Mutating a helical minibinder against a cystatin-like protein

The target, a cystatin-like protein from Polypteridae: MAYIWPKVGLLLLSGLLSVYCQNPGSPQPVPVNGTDVVNASEFAVQEFNDKYNKDDYIVLQMEILNATQQVVSGLMYYLEVAIQCTYCKKREPINSACTSCNGQKVCHFQVWEQAWLDSIELVKADCPSDWS

The starting binder, 91 residues long: SEIEELKLIITISIQILRRLAEMTKARIQRLQEEDARDEAEAARAEESGEEEREREREARKRRQAIAMLQVFLPQLHQVIAQHIQMLQALQ

Modelled complex:
């Protein structure tokens, strides 16, 4: 009887490891106006300007067109975001007015957030090269 | 016998897994209730921008935990069902 506890432990470990190794949850559409989606989109555009946008001028978010989330280790957000070109330089003094130019495009962002680690990362930014 | 020992091992494992499932379900419910209270209080509150950002950050942590547990719970129930099938095969 007492020697069964290691065997119980092994059986439990086996079952829980199978749960741990299972695939992520299914992707689920989420409202584009939810605070979590808005936060992820704001981060994505800021990170795009900081690391992906090689132009001297920043882009601004115009509209979140679509949002999907997926449970992984944390949440993966799949965002379709319309961005607007501007005449505003990335490092220009704040006293400058920011004027938009006549150009928009739709980018696809993947944002990975592990909120319990205070970690958020833009893992994919897919933007067409041409403005429309 | 070895078969009776195996039945006992599986039975105990099922009991432990069921308790884990109930604890998981209870945690989901508590977090959802906390989220609803936080939303209701925020709708009435006058907050600074910093206070609002902090509350929203904590709320994101809570909602993410809920989402992850909601994926975990049905997977845990699947493991329990597999153990029940193993026990039935021995009887």
């Amino acid at each position: 009887m007492a020697y069964i506890w290691p065997k119980v432990g092994l059986l439990l470990l086996s079952g829980l490891l199978s749960v741990y190794c299972q695939n992520p949850g299914s992707p689920q559409p989420v409202p584009v106006n939810g605070t979590d989606v808005v936060n992820a989109s704001e981060f994505a555009v800021q990170e795009f300007n900081d690391k992906y946008n090689k132009d001297d001028y920043i882009v601004l978010q115009m509209e979140i067109l679509n949002a999907t989330q997926q449970v992984v280790s944390g949440l993966m957000y799949y965002l379709e975001v319309a961005i607007q070109c501007t005449y505003c330089k990335k490092r220009e003094p704040i006293n400058s007015a920011c004027t938009s130019c006549n150009g928009q495009k739709v980018c696809h962002f993947q944002v990975w957030e592990q909120a319990w680690l205070d970690s958020i990362e833009l893992v994919k930014a897919d933007c067409p090269s041409d403005w429309s | 016998s070895e078969i009776e020992e195996l039945k006992l091992i599986i039975t105990i494992s099922i009991q432990i897994l069921r308790r884990l499932a109930e604890m998981t379900k209870a945690r989901i419910q508590r977090l959802q209730e906390e989220d609803a209270r936080d939303e209701a209080e925020a709708a009435r509150a006058e907050e600074s921008g910093e206070e609002e950002r902090e509350r929203e950050r904590e709320a994101r942590k809570r909602r993410q935990a809920i989402a992850m547990l909601q994926v975990f719970l049905p997977q845990l129930h699947q493991v329990i069902a597999q153990h029940i099938q193993m026990l039935q095969a021995l009887q």

The site had two parts. The target's largely hydrophobic N-terminal helix met binder helix 1 and the far end of helix 2. The body of the target met an earlier stretch of helix 2, presenting a nonpolar patch (Val71, Leu75, Ala115, Trp116) bordered by acidic Asp36, Glu113 and Asp118.

All structures and binding changes here were computed, not measured. Each candidate was built on, and compared with, the best design so far, called the parent sequence. Residues below belong to the binder unless assigned to the target.

1. The predicted grip of the E5M, A67Y, Q78Y variant loosened greatly. No reliable pose emerged, so the new contacts were unknown. Methionine could not keep the salt bridge from Glu5 to target Lys7, and the tyrosines added bulk where contact had been marginal; either could have mattered.

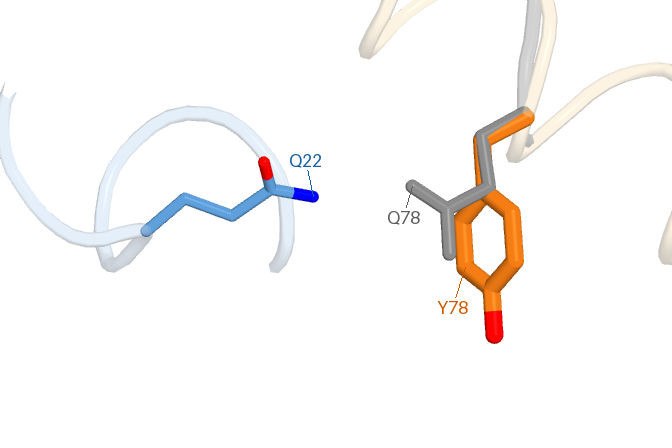
Q78Y laid onto the parent's pose near target Gln22, with the old side chain gray, the new one orange and the target blue. Throughout, dashed lines are the polar contacts of just the one model drawn; only those that persist from model to model count as bonds in the text.

2. Modelling E5K with F72H suggested poorer binding. Lys5 still lay against target Ile4 but lost the hydrogen bond to target Tyr3 and the salt bridge to target Lys7, and Ile12 left target Trp5 and Val8. His72 touched target Val19 as phenylalanine had, making the charge reversal the likelier cause.

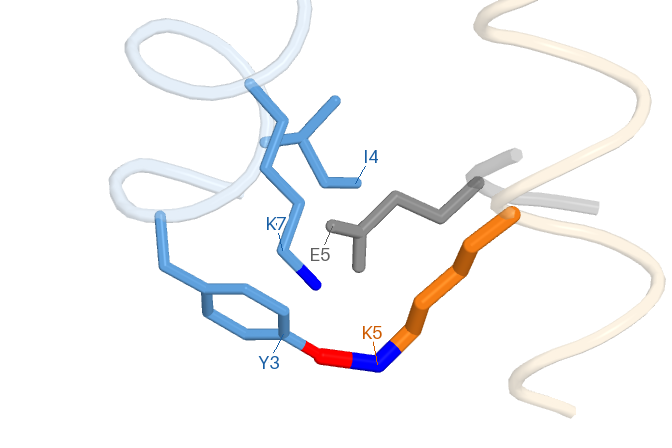
E5K beside target Tyr3, Ile4 and Lys7.

3. For the I9T, F72L variant, expected binding was on par with the parent's. The smaller Thr9 kept target Lys7 and Val8 while giving up target Ile4, and Leu72 lost the contact with target Val19. Neither lost contact appeared essential.

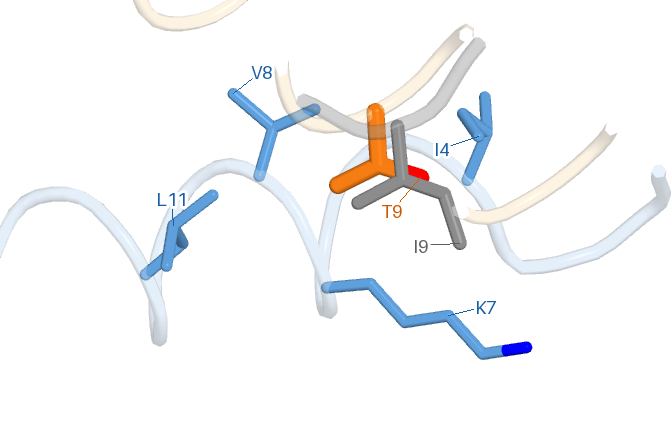
I9T among target Ile4, Lys7, Val8 and Leu11.

4. With I12W, L20I and A67F, predicted binding suffered. Trp12 kept isoleucine's partners, target Trp5 and Val8, while Ile20 lost a faint touch on target Leu16. Phe67 reached well beyond alanine, covering target Gln28, Gln69, Val71 and Leu75, but binder Val71 left target Gly25. The large rings may have disturbed the fit around them.

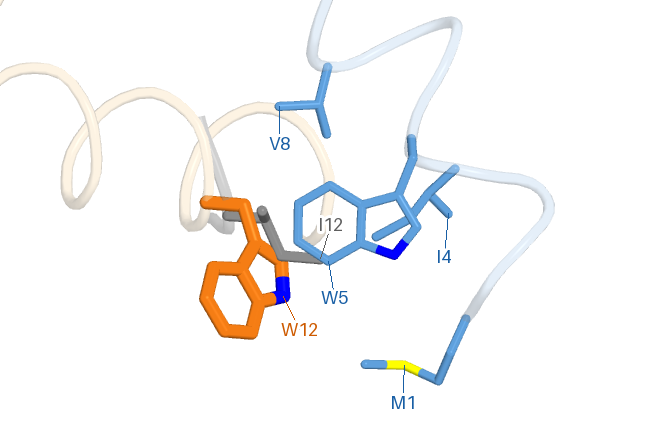
I12W with target Met1, Ile4, Trp5 and Val8.

5. Under R37E, A67L and A81P, computed affinity held steady. Leu67 settled on target Leu75, which alanine had only grazed, and positions 37 and 81 stayed off the interface. Proline usually strains a helix, so a cost there could have masked a gain elsewhere.

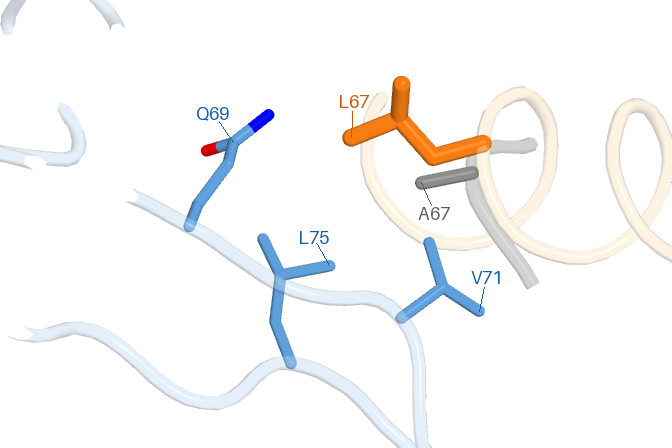
A67L facing target Gln69, Val71 and Leu75.

6. In this binder, L20M with V79T boosted predicted binding. Met20 only brushed target Leu16, as leucine had. Thr79, similar to valine in shape but carrying a hydroxyl, kept target Gly15 and added target Leu16. Next door, Gln78 gained packing against target Val19 and a hydrogen bond to target Asn23, suggesting that this part of helix 2 sat better. Both mutations entered the parent sequence.

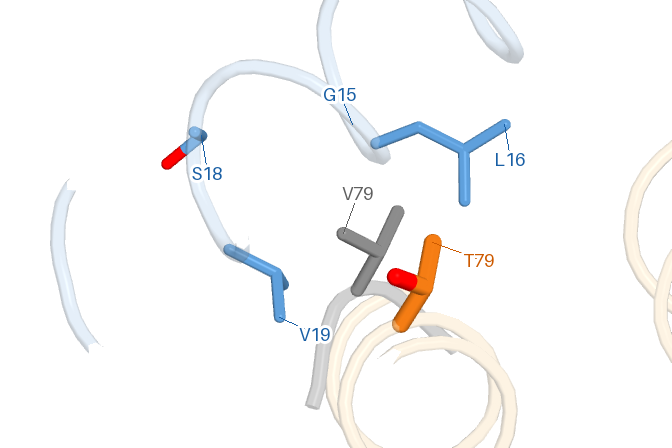
V79T against target Gly15, Leu16, Ser18 and Val19.

7. The modelled grip of the I10R, L17A, R60L variant neither tightened nor loosened. The pose, however, was different. Positions 10 and 17 let go of target Leu11, Leu12 and Leu16, and position 60 traded target Asp36, Asn39 and Glu113 for target Asn49, Asp50 and Lys90. The tie therefore said little about the value of the original contacts, and the parent was kept.

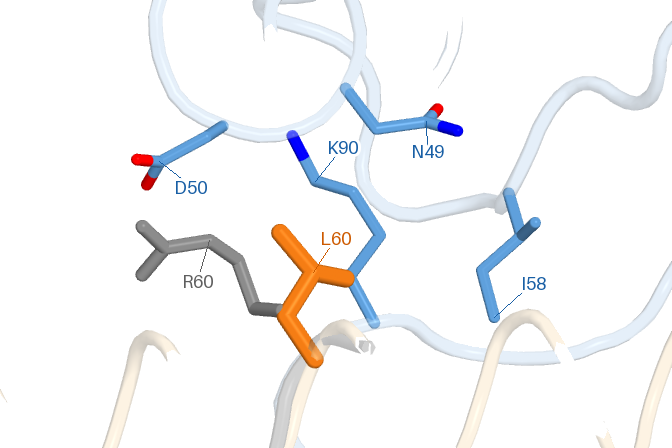
R60L near target Asn49, Asp50, Ile58 and Lys90, with the old binder laid onto the new pose.

8. Modelling A67L, I80R and Q82R suggested better binding. Leu67 again rested on target Leu75, and position 80 remained without a steady partner. Where Gln82 had hardly reached the target, the longer Arg82 hydrogen-bonded to target Ser18 and Gln22 and lay against target Val19. Arg60 also gained a salt bridge to target Asp36. No single mutation could be credited, and all three joined the parent sequence.

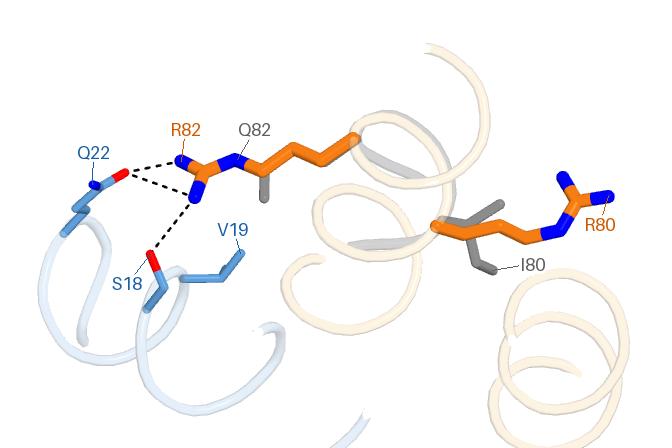
Q82R and I80R with target Ser18, Val19 and Gln22.

9. For the R60W, Q75V, Q78S variant, expected binding was much weaker than the parent's. Trp60 lost the salt bridges to target Asp36 and Glu113, and neither Val75 nor Ser78 kept glutamine's hydrogen bond to target Asn23. The binder shifted, making new contacts with target Trp116, while Lys61 and Arg63 lost their salt bridges. The polar contacts had probably held helix 2 in register.

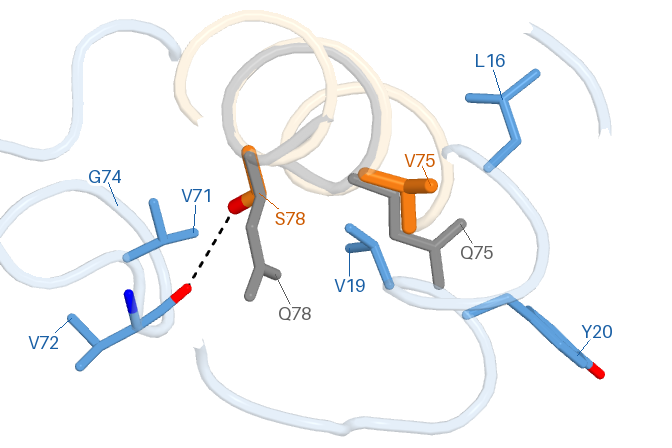
Q75V and Q78S near target Val19, Tyr20 and Val72, with the old binder laid onto the new pose.

10. With R82Q and Q85S, predicted binding was essentially unaffected. Restoring Gln82 removed the hydrogen bonds to target Ser18 and Gln22, and position 85 had no lasting contact either way. Arg82 alone was thus unlikely to explain the gain in candidate 8, though it stayed in the parent.

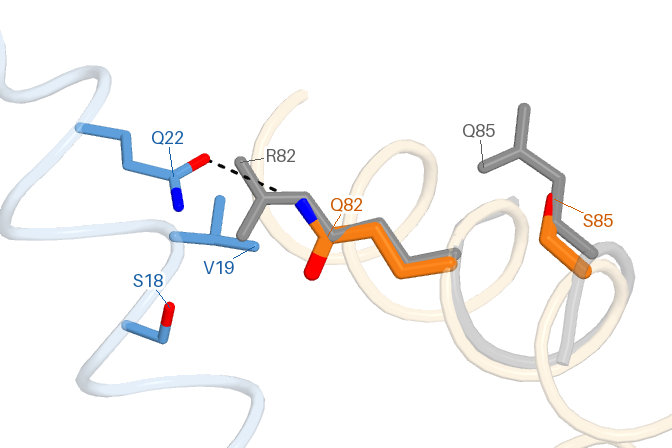
R82Q and Q85S with target Ser18, Val19 and Gln22.

11. Under E56R, Q64M and M86K, computed affinity went down. Arg56 removed a like charge near target Asp36, and position 86 still only skimmed target Leu11. Met64 packed more widely than glutamine but could not hydrogen-bond to the backbone of target Glu113 and Ala115. That loss, along with the broken bridge from Arg60 to target Asp36, plausibly outweighed the extra packing.

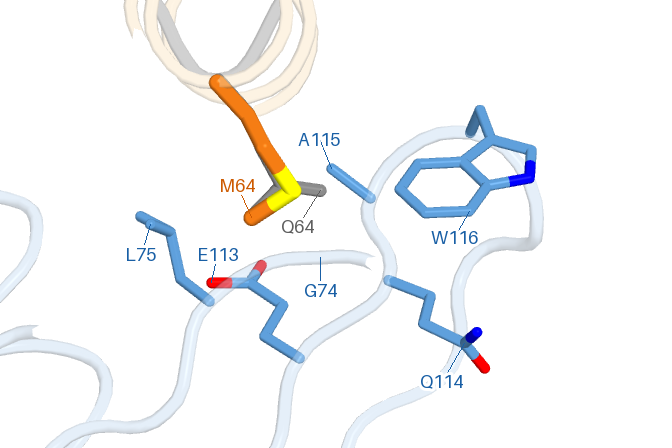
Q64M among target Gly74, Leu75 and Glu113 to Trp116.

12. In this binder, E5K with Q78Y sharply reduced predicted binding. Neither new side chain held on to the target, so the salt bridge to target Lys7 and the contacts with target Val19 and Asn23 disappeared. As in candidate 2, Ile12 left target Trp5 and Val8, consistent with repulsion between the lysines displacing helix 1.

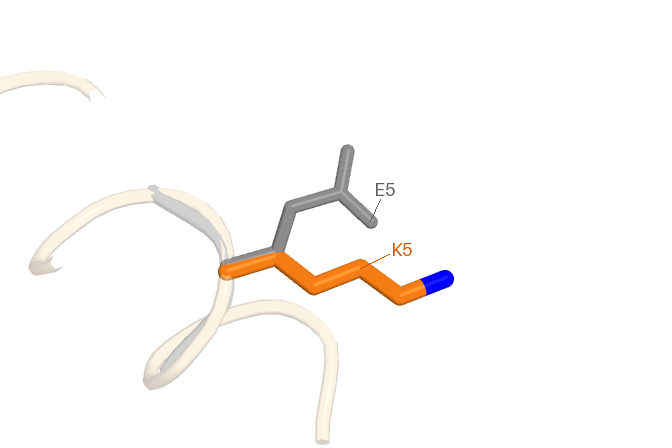
E5K with the old binder laid onto the new pose and no target residue near enough to draw.

13. The predicted grip of the R60I, K61M, H83Y variant loosened severely. Tyr83 kept histidine's contact with target Leu11 and added hydrogen bonds to the backbone of target Leu11 and Gly15. However, Ile60 and Met61 could not pair with target Asp36, Glu113 and Asp118, and Arg63 lost its bridge too. Removing positive charge opposite these acids was the likely cost.

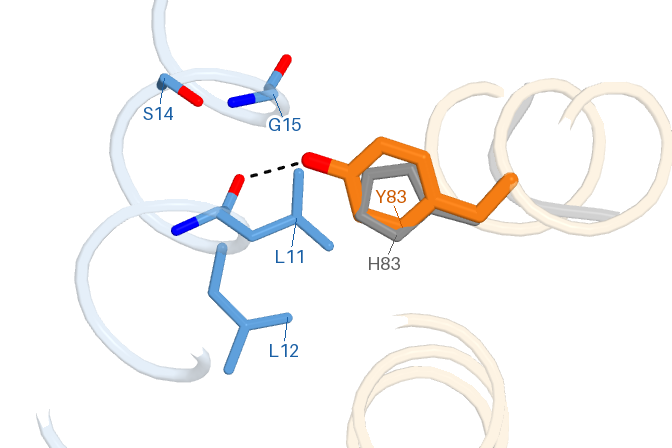
H83Y beside target Leu11, Leu12, Ser14 and Gly15.

14. Modelling S13F with H83W suggested far poorer binding. Phe13 kept serine's contact with target Leu12 and added target Gly15, while Trp83 stayed on target Leu11. Yet Ile9 lost target Lys7, and Ile12 lost target Trp5 and Val8. The larger rings may have wedged the target helix away from helix 1.

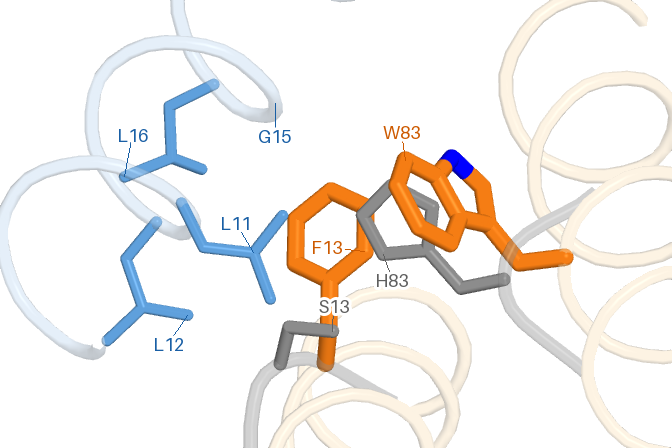
S13F and H83W with target Leu11, Leu12, Gly15 and Leu16.

15. For the L17F, V71E variant, expected binding fell far below the parent's. Phe17 extended leucine's contact with target Leu12 to target Gly15 and Leu16. Binder Glu71 lost target Gly25 and put a carboxylate against target Val71, while Arg60 lost its bridge to target Asp36. Charge on a nonpolar surface was a plausible penalty, though crowding by Phe17 could not be excluded.

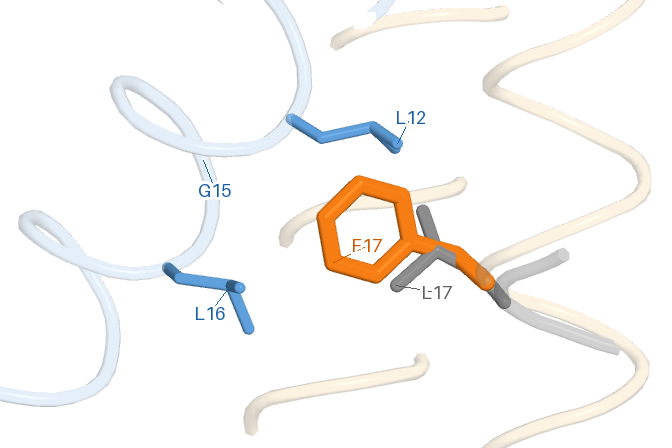
L17F against target Leu12, Gly15 and Leu16.

16. With I10V and H83Q, predicted binding was about the same. Val10 made firmer contact with target Leu11 than isoleucine had, and Gln83 lay against that leucine just as histidine did. Position 83 apparently needed no ring. Neither mutation was carried forward.

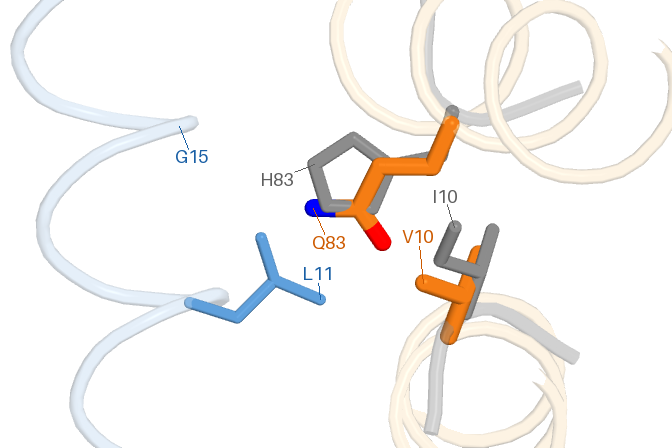
H83Q and I10V near target Leu11 and Gly15.

17. Under E5S, K61H and Q75R, computed affinity dropped steeply. There was no dependable pose to explain why. The replaced residues had made salt bridges to target Lys7 and Asp118 and a hydrogen bond to the backbone of target Asn23, so widely separated anchors were at risk together.

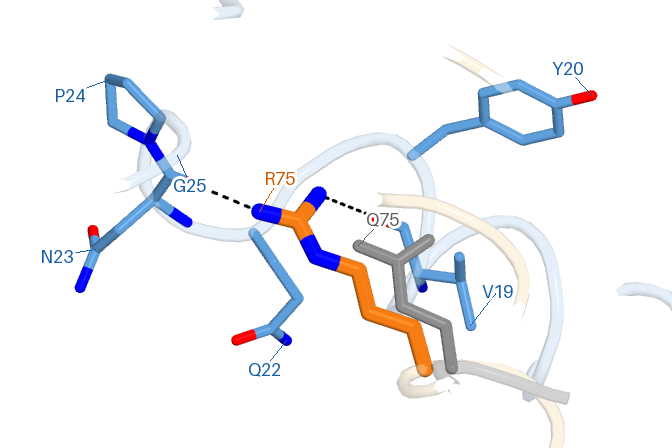
Q75R with target Val19, Tyr20 and Gln22 to Gly25.

18. In this binder, S13A, R63M and Q75I greatly reduced predicted binding. Ala13 kept target Leu12 and added target Leu11. Met63 exchanged a salt bridge to target Asp36 for packing against target Leu75, and Ile75 stayed on target Val19 and Tyr20 without the hydrogen bond to target Asn23. Again, nonpolar contact seemed a poor substitute for polar pairing.

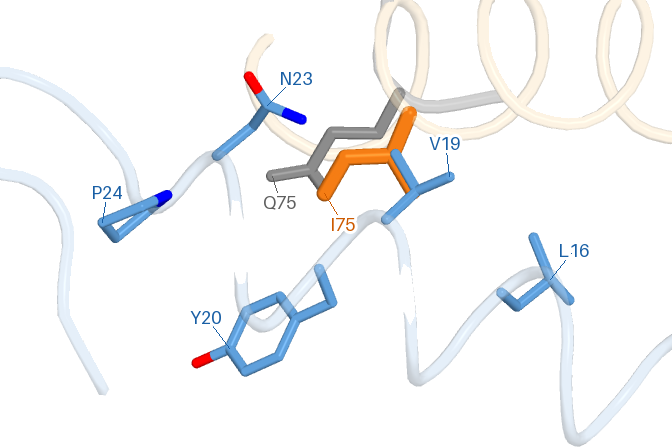
Q75I among target Leu16, Val19, Tyr20 and Asn23.

19. The modelled grip of the L8E, Q78S, R82I variant loosened. Leu8 had rested on target Met1 and Ile4, whereas the charged Glu8 scarcely reached the latter. Ser78 kept target Val19 but lost the hydrogen bond to target Asn23, and Ile82 lost those to target Ser18 and Gln22. Since candidate 10 had tolerated losing Arg82, positions 8 and 78 were the stronger suspects.

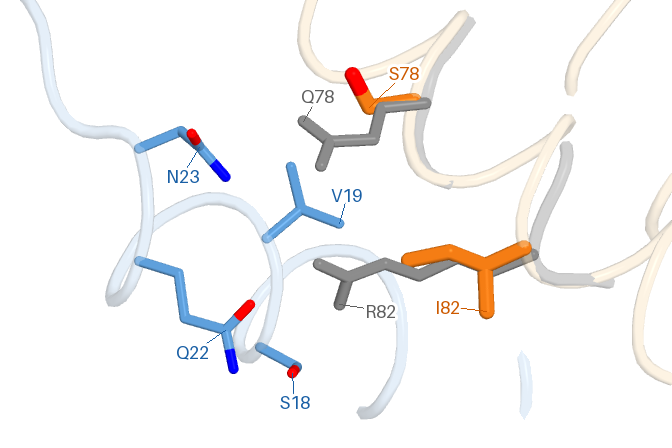
R82I and Q78S with target Ser18, Val19, Gln22 and Asn23.

The best design was candidate 8, which carried L20M, A67L, V79T, I80R and Q82R. Its interface was modelled with confidence, and it was predicted to bind far better than the starting binder.

Its sequence: SEIEELKLIITISIQILRRMAEMTKARIQRLQEEDARDEAEAARAEESGEEEREREREARKRRQAILMLQVFLPQLHQTRARHIQMLQALQ

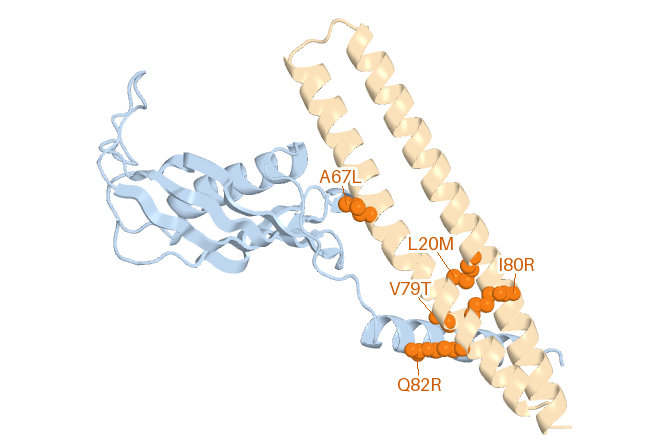
The final complex, with the target pale blue, the binder pale orange and side chains that differ from the start as orange spheres.

Along the target's N-terminal helix, the predictions favored an acidic residue at binder position 5, opposite target Lys7, followed by an aliphatic face of Leu8, Ile9, Ile12, Ile16 and Leu17, with threonine tolerated at 9. The best design kept small residues at 13 and 79, and histidine or glutamine served at 83. Near the end of that target helix, the preference was for Gln75 and Gln78, which could both cover target Val19 and hydrogen-bond to target Asn23. The hydrogen bonds of Arg82 appeared optional.

Against the body of the target, the predictions favored positive side chains at 60, 61 and 63 for target Asp36, Glu113 and Asp118, glutamine at 64 to bond with the target backbone, and nonpolar Leu67, Met68 and Val71 over the hydrophobic patch. They disfavored candidates that reversed the charge at 5, put acids at 8 or 71, placed large rings at 12, 13, 17, 67, 78 or 83, or traded the hydrogen bonds at 64 and 75 for packing alone. Because mutations always came in groups, each of these single-position preferences remained an inference.